The starting design is a 65-residue minibinder against an inorganic diphosphatase from Chitinophaga. It lies with its second helix across the target's surface, and its first helix reaches in at one end.

Starting design: SYEEMSDDEKIAYAKREIAIAKAQLKAVGNNDSPEAEELRRKLTVLYRKLYKAKKYRRWHRLLAQ

Target: MIIKELHVVIETPKGSSEKYDFDPVSRFFVMSQSLPAGMMFPFDMGFIPGTRAEDGNPFDVMVLSEFKTFTGCMIKCRLIGAIKAIVHEPDGVQVRWDRYIAVPFLSRVYKELDVVPDKLVRELEGFFMAYHGLEGRSFKPVGYLDAAPAYEQIKFV

Predicted complex (target, then binder):
């Protein structure tokens, strides 16, 4: 199996009730959103520097990890796949918004994990349904990509 | 280019282009045709741009001196 290596800069650590995003203009991480009481991000959220999606932004990735991270740290990861997903905007337009999933190379808990487990997909679905629901949007998983095809979608610049 | 626009210009641009693409998609019937697929892809990109632009505008307004 070919390892799909990624360097991921963490924006929002697992367990955070605040969303942080990197602002390339100011070069700071900004607290862009606060979640309702009791709601937390279930995974580390970050981006892959040196990539550019069709919307002009770096590719976002979720990191499944046993480590306590912090905003701005970089973690060497391996890609394990992607969840294909659709977000319904309030006006009914369907927006394709796939979720890429990686694990740290240093992970001991996840070192043998090479596919996104079904239970994890259900947990992510629950979180993102609630998260997008705050803004009148919906979230629906529609498929899964293995590591190789998911990696091929990532555009390095 | 889009990257050189201000936050407000990006939001206005994305909203205008979304309205146009939605009208075009309605006109072709929002079906399985290649034309409809390309319009849905275009809408995906535009909504992602709009989402990001709105988030950055909120942050940049908080940072304004």

At that end, binder Lys22, Leu43, Thr44 and Tyr47 gather around the target stretch from Glu89 to Arg96, much of it strand. Binder Arg41, Val45, Arg48, Lys49 and Lys52 follow an acidic region from target Glu54 to Asp60, while binder Tyr51 rests against target Trp97. Farther along the helix, binder Lys55, Tyr56, Arg58, Trp59 and His60 meet the target between Lys19 and Ser32.

All structures and binding effects here are computed predictions, with no experimental measurements behind them. Each candidate carries one binder mutation and is compared with the baseline, the best design so far.

## Candidate 1: T44Y

Binder Thr44, on the second helix, sits against target Val95 and Arg96 and hydrogen bonds to the Arg96 backbone. The predictions suggest that T44Y may render the binder far less potent at binding than the baseline. The variant cannot be placed on the target reliably, so its contacts are unknown. Tyrosine is probably too bulky for a site so close to the target strand, and Thr44 stays.

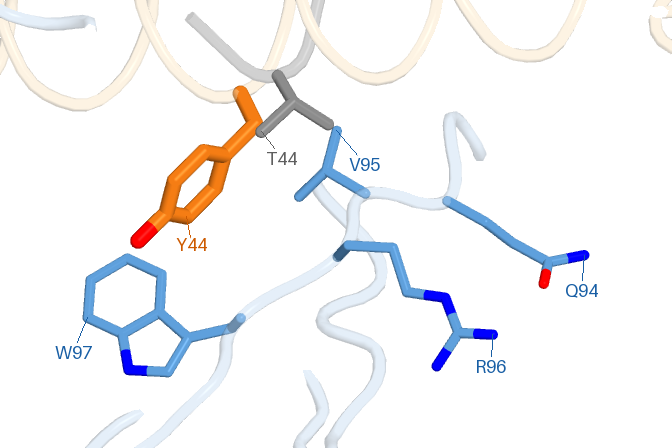
T44Y beside target Val95 and Arg96, with the old side chain in gray, the new one in orange and target residues in blue. The close-ups each come from a single predicted structure, whose polar contacts are dashed; the text follows the consensus of the predictions, so the two can differ.

## Candidate 2: L43V

Binder Leu43 makes a hydrophobic contact with target Val93. The L43V variant is predicted to be less able to bind the target. No dependable bound arrangement emerges for it. Valine is shorter and less suited to a helix than leucine, and either property could contribute. Leu43 is kept.

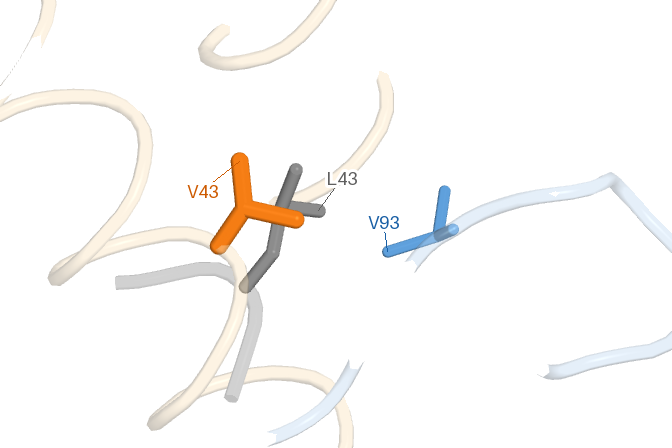
L43V next to target Val93.

## Candidate 3: Y56R

Late in the second helix, binder Tyr56 lies against target Asp23 and Pro24 and hydrogen bonds to the backbone of Phe22. With Y56R in place, the modelled binder plausibly binds about as well as the baseline. Arginine trades those contacts for a hydrogen bond to target Asn57, which may make up for their loss. The baseline keeps Tyr56.

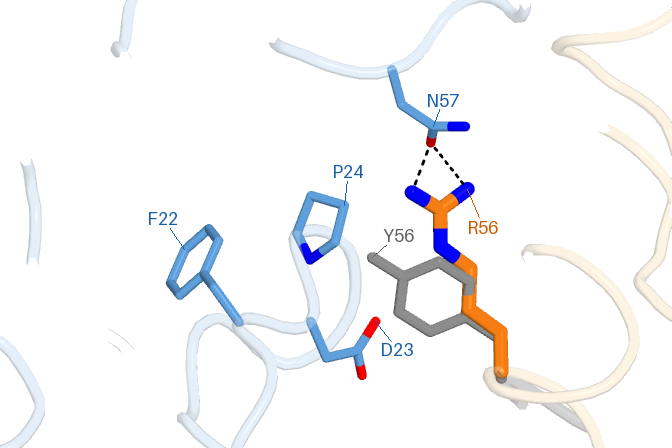
Y56R with target Phe22, Asp23, Pro24 and Asn57.

## Candidate 4: K52Y

In the middle of the interface, binder Lys52 touches target Asn57 and forms a salt bridge with Asp60. K52Y is predicted to render the binder far more potent at binding than the baseline. Tyrosine lies against target Asp55, Asn57 and Trp97 and hydrogen bonds to Asp60. Its broad ring likely fills the space among these loop residues better than a thin, flexible lysine, enough to outweigh the lost charge pair. This candidate becomes the baseline.

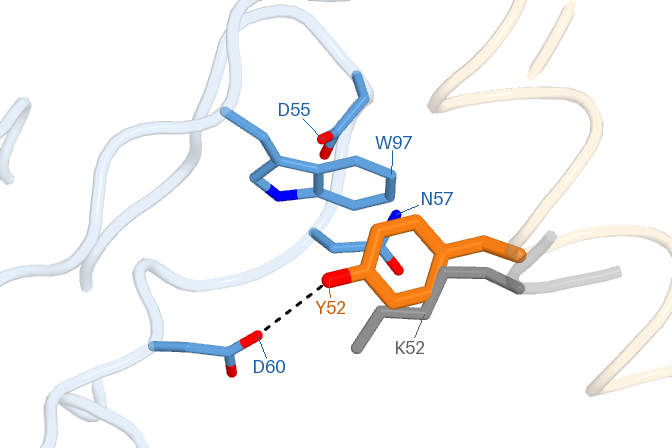
K52Y among target Asp55, Asn57, Asp60 and Trp97.

## Candidate 5: Y52F

Y52F removes the hydroxyl through which binder Tyr52 hydrogen bonds to target Asp60. The mutation is expected to leave the binder about as able to bind as before. Phenylalanine keeps the contacts with target Asp55, Asn57 and Trp97, which suggests that the ring supplies most of the benefit here. Tyr52 remains in the baseline.

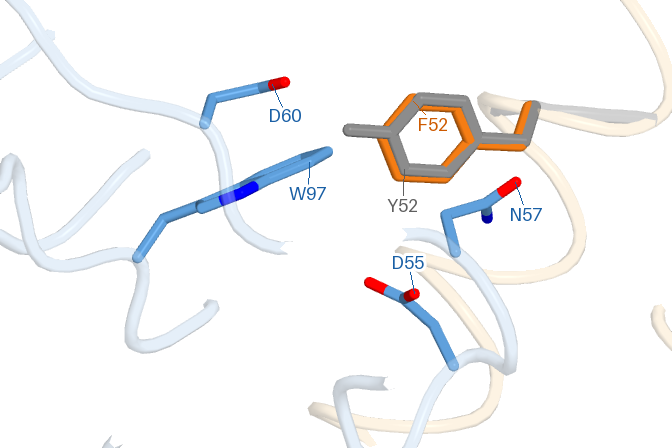
Y52F with target Asp55, Asn57, Asp60 and Trp97.

## Candidate 6: W59H

Near the end of the second helix, binder Trp59 covers target Asp21, Asp23, Val30 and Ser32 in the current baseline. With W59H in place, the binder is predicted to bind the target better. Histidine keeps to target Asp21 and Val30, and binder Lys55 now settles against Asp21 as well. A smaller, more polar ring may suit this largely polar patch and leave room for the lysine. His59 is carried forward alongside Tyr52.

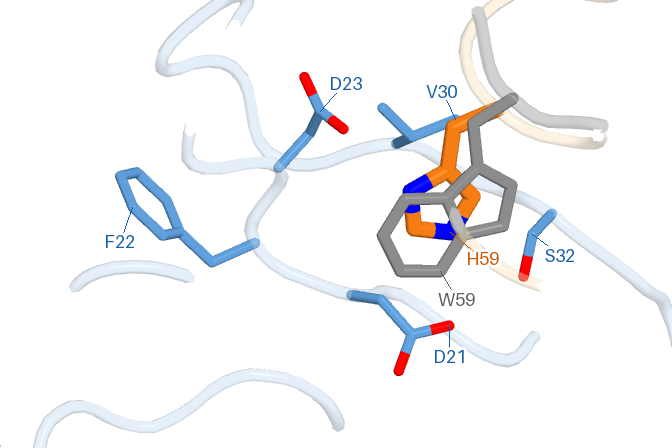
W59H near target Asp21, Asp23, Val30 and Ser32.

## Candidate 7: Y52K

Y52K puts lysine back where binder Tyr52 contacts target Asp55, Asn57, Asp60 and Trp97. By the computed comparison, it may render the binder less potent at binding than the baseline. Lysine touches Asn57 and regains the Asp60 salt bridge but gives up Asp55 and Trp97, and binder Arg48 loses its salt bridge to target Asp55. The ring again appears more useful than the charge, so Tyr52 stays.

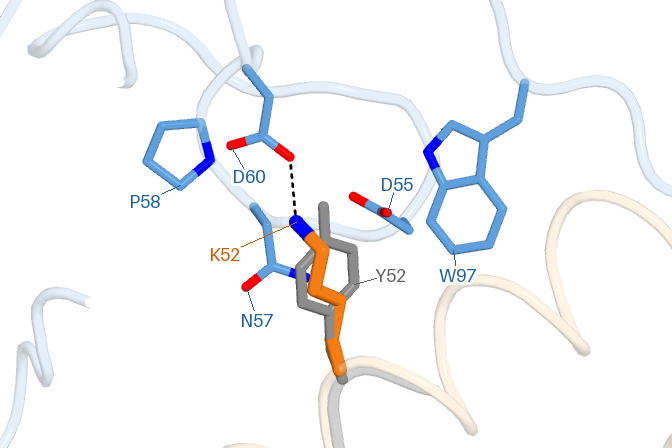
Y52K among target Asp55, Asn57, Asp60 and Trp97.

## Candidate 8: V45I

Binder Val45 rests against Glu54 in the target's acidic loop. The V45I variant is modelled as roughly just as able to bind the target. Isoleucine touches the same residue, and its extra carbon seems to find nothing further to engage. Val45 is retained.

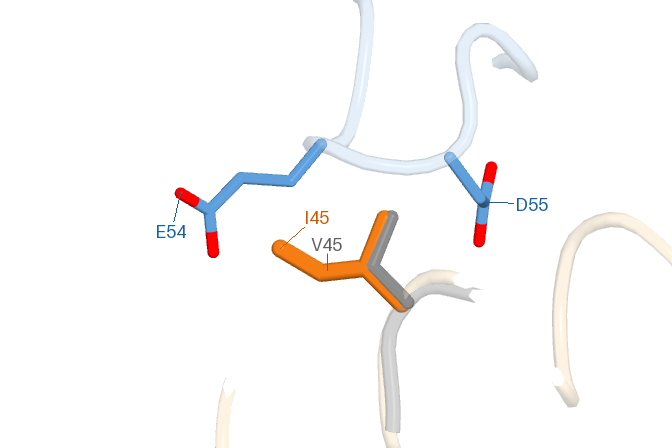
V45I beside target Glu54 and Asp55.

## Candidate 9: R48K

Binder Arg48 runs along target Asp55, Val95 and Trp97, forming a salt bridge with Asp55. With R48K in place, the modelled binder plausibly binds about the same. Lysine lies along the same residues, with a hydrogen bond to the target Arg96 backbone in place of the salt bridge. Either long, positively charged side chain appears to serve, and the baseline keeps Arg48.

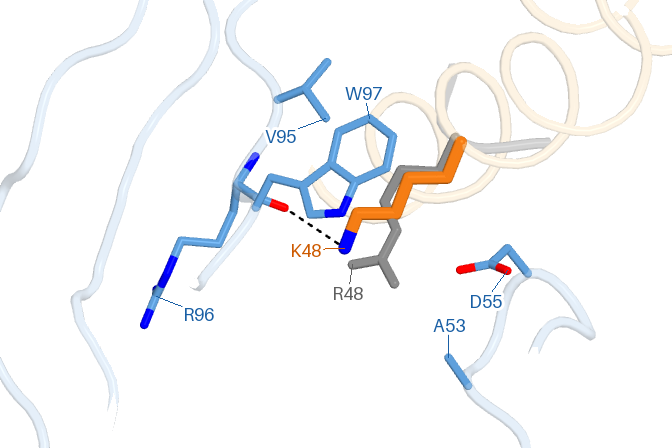
R48K with target Asp55, Val95, Arg96 and Trp97.

## Candidate 10: K22F

Binder Lys22 reaches from the first helix to form a salt bridge with target Asp91 and touch Val93. K22F is predicted to render the binder less potent at binding than the baseline. Phenylalanine makes no lasting contact with the target, probably because a rigid, uncharged ring cannot pair with the aspartate as lysine does. Lys22 stays.

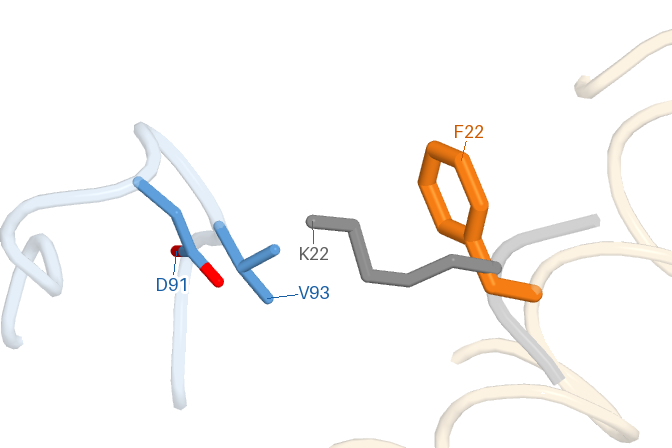
K22F near target Asp91 and Val93.

## Candidate 11: R41M

Early in the second helix, binder Arg41 forms a salt bridge with target Glu54. R41M is expected to leave the binder about as able to bind the target. Methionine finds no consistent partner, so the salt bridge seems to contribute little, as is common for charge pairs that compete with water. The mutation is not carried forward.

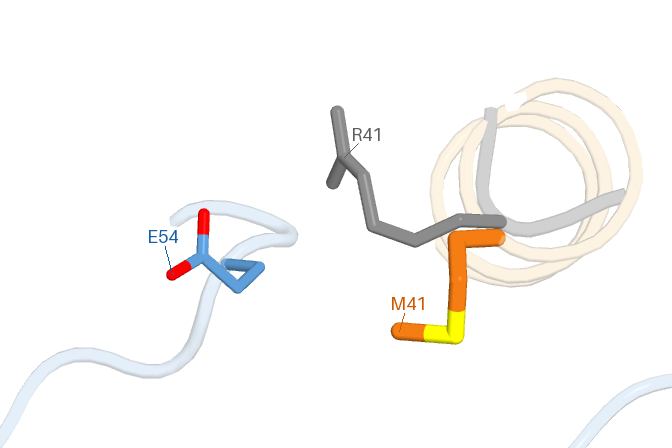
R41M next to target Glu54.

## Candidate 12: T44F

Binder Thr44 still contacts target Val95 and Arg96 and hydrogen bonds to the latter's backbone. With T44F in place, the binder is predicted to bind the target worse. Phenylalanine touches both residues, but its side chain cannot make the hydrogen bond. Taken with T44Y, this suggests that the site suits a small polar residue better than an aromatic one. Thr44 is kept.

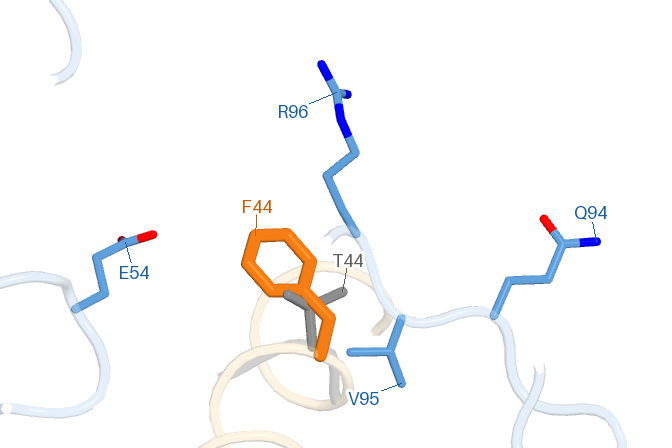
T44F with target Glu54, Gln94, Val95 and Arg96.

## Candidate 13: Y56M

In the current baseline, binder Tyr56 leans on target Pro24 and hydrogen bonds to Asn57. The predictions suggest that Y56M may render the binder far less potent at binding. Methionine only grazes target Phe22 and Asp23. Arginine, tolerated here in the starting design, also bonds to Asn57, so the position may depend on a long side chain that can donate a hydrogen bond. Tyr56 stays.

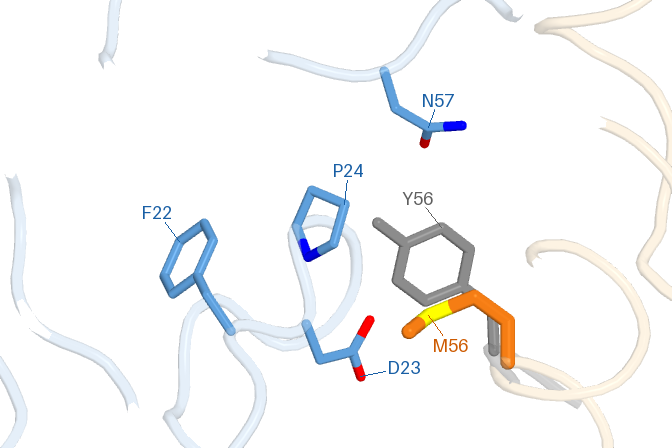
Y56M near target Phe22, Asp23, Pro24 and Asn57.

## Candidate 14: Y51W

Binder Tyr51 lies against the target loop residues Trp97 and Arg137. The Y51W variant is predicted to be about as able to bind as the baseline. Tryptophan keeps those contacts, extends to target Val87, Glu89 and Val95, and hydrogen bonds to Glu89. The contacts do not explain why this wider footprint brings no gain. Tyr51 is retained.

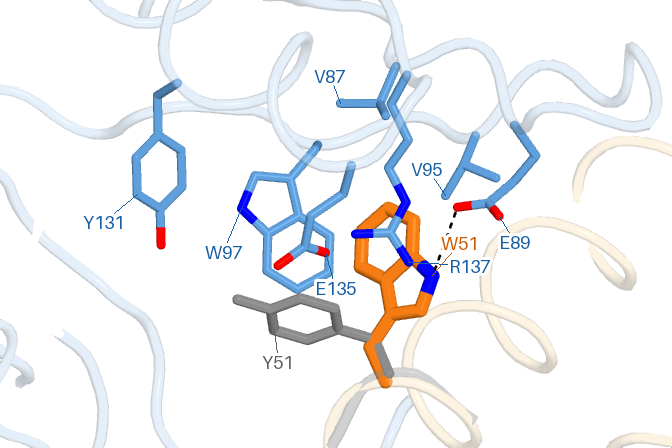
Y51W among target Val87, Glu89, Val95, Trp97 and Arg137.

## Candidate 15: V45Y

Binder Val45 touches only Glu54 on the target. With V45Y in place, the modelled binder plausibly binds the target worse. Tyrosine reaches both Glu54 and Asp55, while new hydrogen bonds join binder Lys49 to the target Asp55 backbone and binder His59 to target Asp21. These additions do not account for the result. Since isoleucine is tolerated, a large ring may simply be harder to fit beside the loop. Val45 stays.

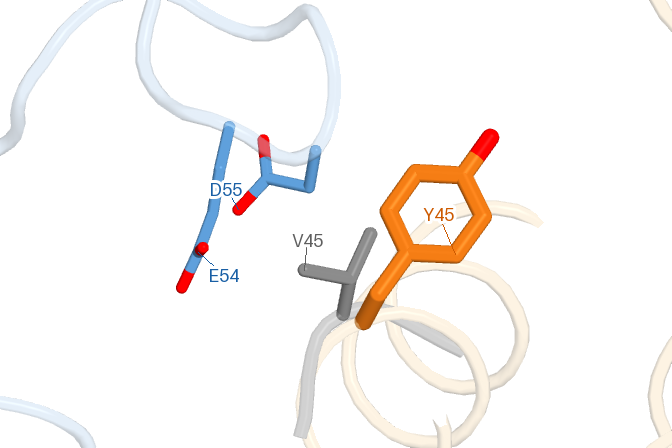
V45Y beside target Glu54 and Asp55.

## Candidate 16: Y52F

Y52F now comes in a baseline containing His59, where binder Tyr52 still contacts target Asp55, Asn57 and Trp97 and hydrogen bonds to Asp60. The mutation is predicted to leave the binder about equally potent at binding. Phenylalanine keeps the ring contacts without the hydrogen bond, and binder His59 picks up a contact with target Asp23. The hydroxyl appears dispensable in both backgrounds, and the baseline is unchanged.

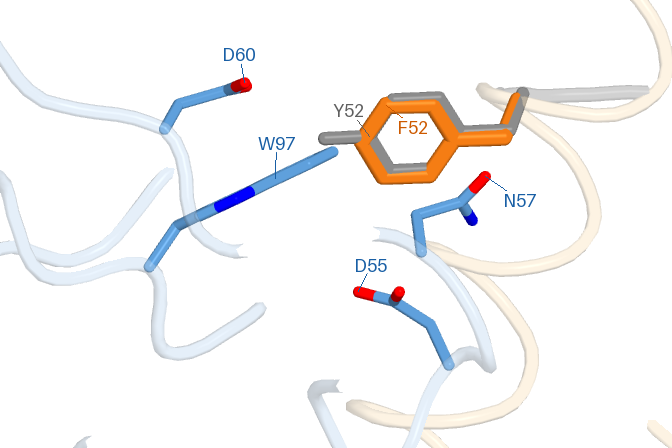
Y52F among target Asp55, Asn57, Asp60 and Trp97.

## Candidate 17: Y47I

Binder Tyr47 spans the target strand residues Glu89, Val93 and Val95 and hydrogen bonds to Asp91 in the intervening loop. Y47I is expected to leave the binder less able to bind the target. Isoleucine touches the same strand residues but has no link to Asp91. That loss, perhaps along with the loss of a flat ring, is the likely cost. Tyr47 is kept.

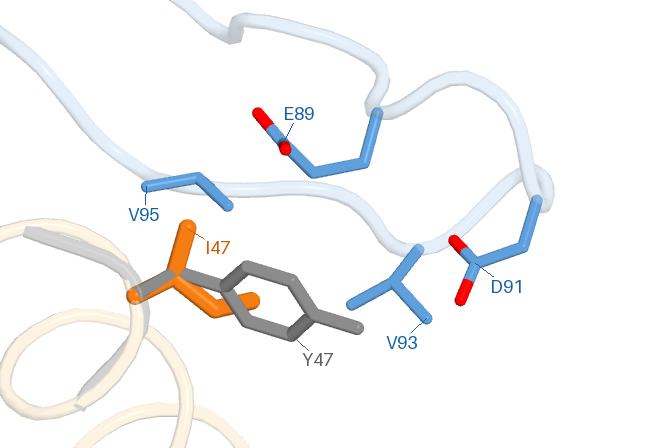
Y47I with target Glu89, Asp91, Val93 and Val95.

## Candidate 18: Y47P

Y47P replaces the same binder tyrosine, in contact with target Glu89, Asp91, Val93 and Val95. With proline in place, the binder is predicted to bind the target worse. Proline reaches only the valines. Binder Lys22 loses its hold on target Asp91 and Val93, and binder Thr44 loses its bond to the target Arg96 backbone, although binder Val45 gains contact with target Asp55. Proline probably distorts the helix, which would explain the wider changes. Tyr47 stays.

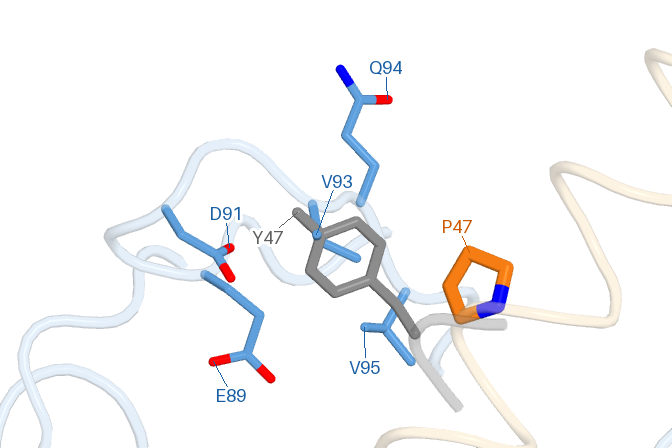
Y47P near target Glu89, Asp91, Val93 and Val95.

## Candidate 19: K55A

Binder Lys55 lies against target Asp21 and forms a salt bridge with it, close to the like charge of target Lys19. K55A is predicted to render the binder far less potent at binding than the baseline. Alanine keeps no stable contact with the target. The pairing with Asp21 seems to be worth much more than any relief from repulsion by Lys19, and Lys55 is retained.

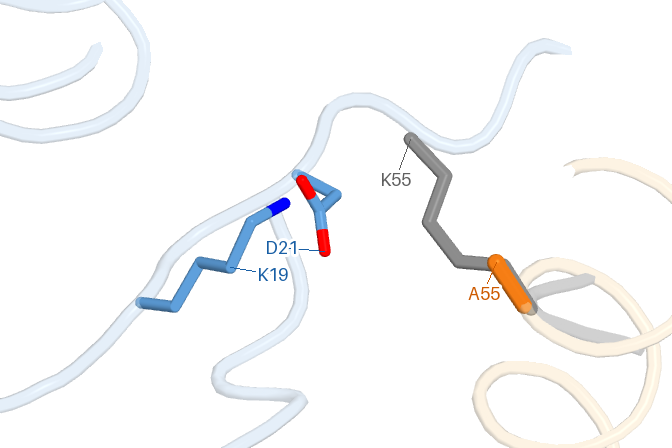
K55A beside target Lys19 and Asp21.

## Final design

The best design overall is candidate 6, which carries K52Y and W59H. It is predicted to bind far better than the starting design, and its interface is modelled with confidence.

Final design: SYEEMSDDEKIAYAKREIAIAKAQLKAVGNNDSPEAEELRRKLTVLYRKLYYAKKYRRHHRLLAQ

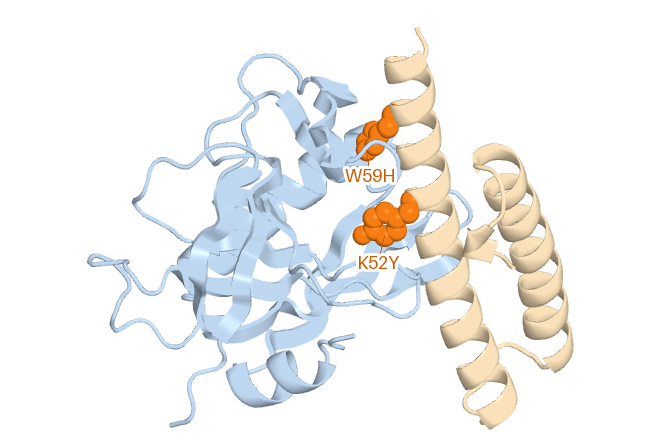
The whole final complex, with the target in pale blue, the binder in pale orange and the side chains from K52Y and W59H as orange spheres.

## What this target wants from a binder

The predictions favor a helix with an aromatic ring at binder position 52, set among target Asp55, Asn57 and Trp97. Tyrosine and phenylalanine serve about equally, and lysine does worse despite the acidic surroundings. Toward the helix's end, they favor binder Lys55 paired with target Asp21, a long hydrogen bond donor such as tyrosine at position 56, and histidine over tryptophan at position 59.

Along the target stretch from Glu89 to Arg96, the favored binder residues are Lys22 and Tyr47 to engage Asp91, Leu43 to cover Val93, and the small, polar Thr44 to bond to the Arg96 backbone. Other binder positions allow some freedom, with methionine tolerated at 41, isoleucine at 45, lysine at 48 and tryptophan at 51.

The predictions argue against aromatic residues at binder position 44, phenylalanine at 22, valine at 43, tyrosine at 45, isoleucine or proline at 47, alanine at 55 and methionine at 56. Added contacts alone do not ensure better predicted binding, and salt bridges differ in value: the one from binder Arg41 appears expendable, while those from Lys22 and especially Lys55 appear worth preserving.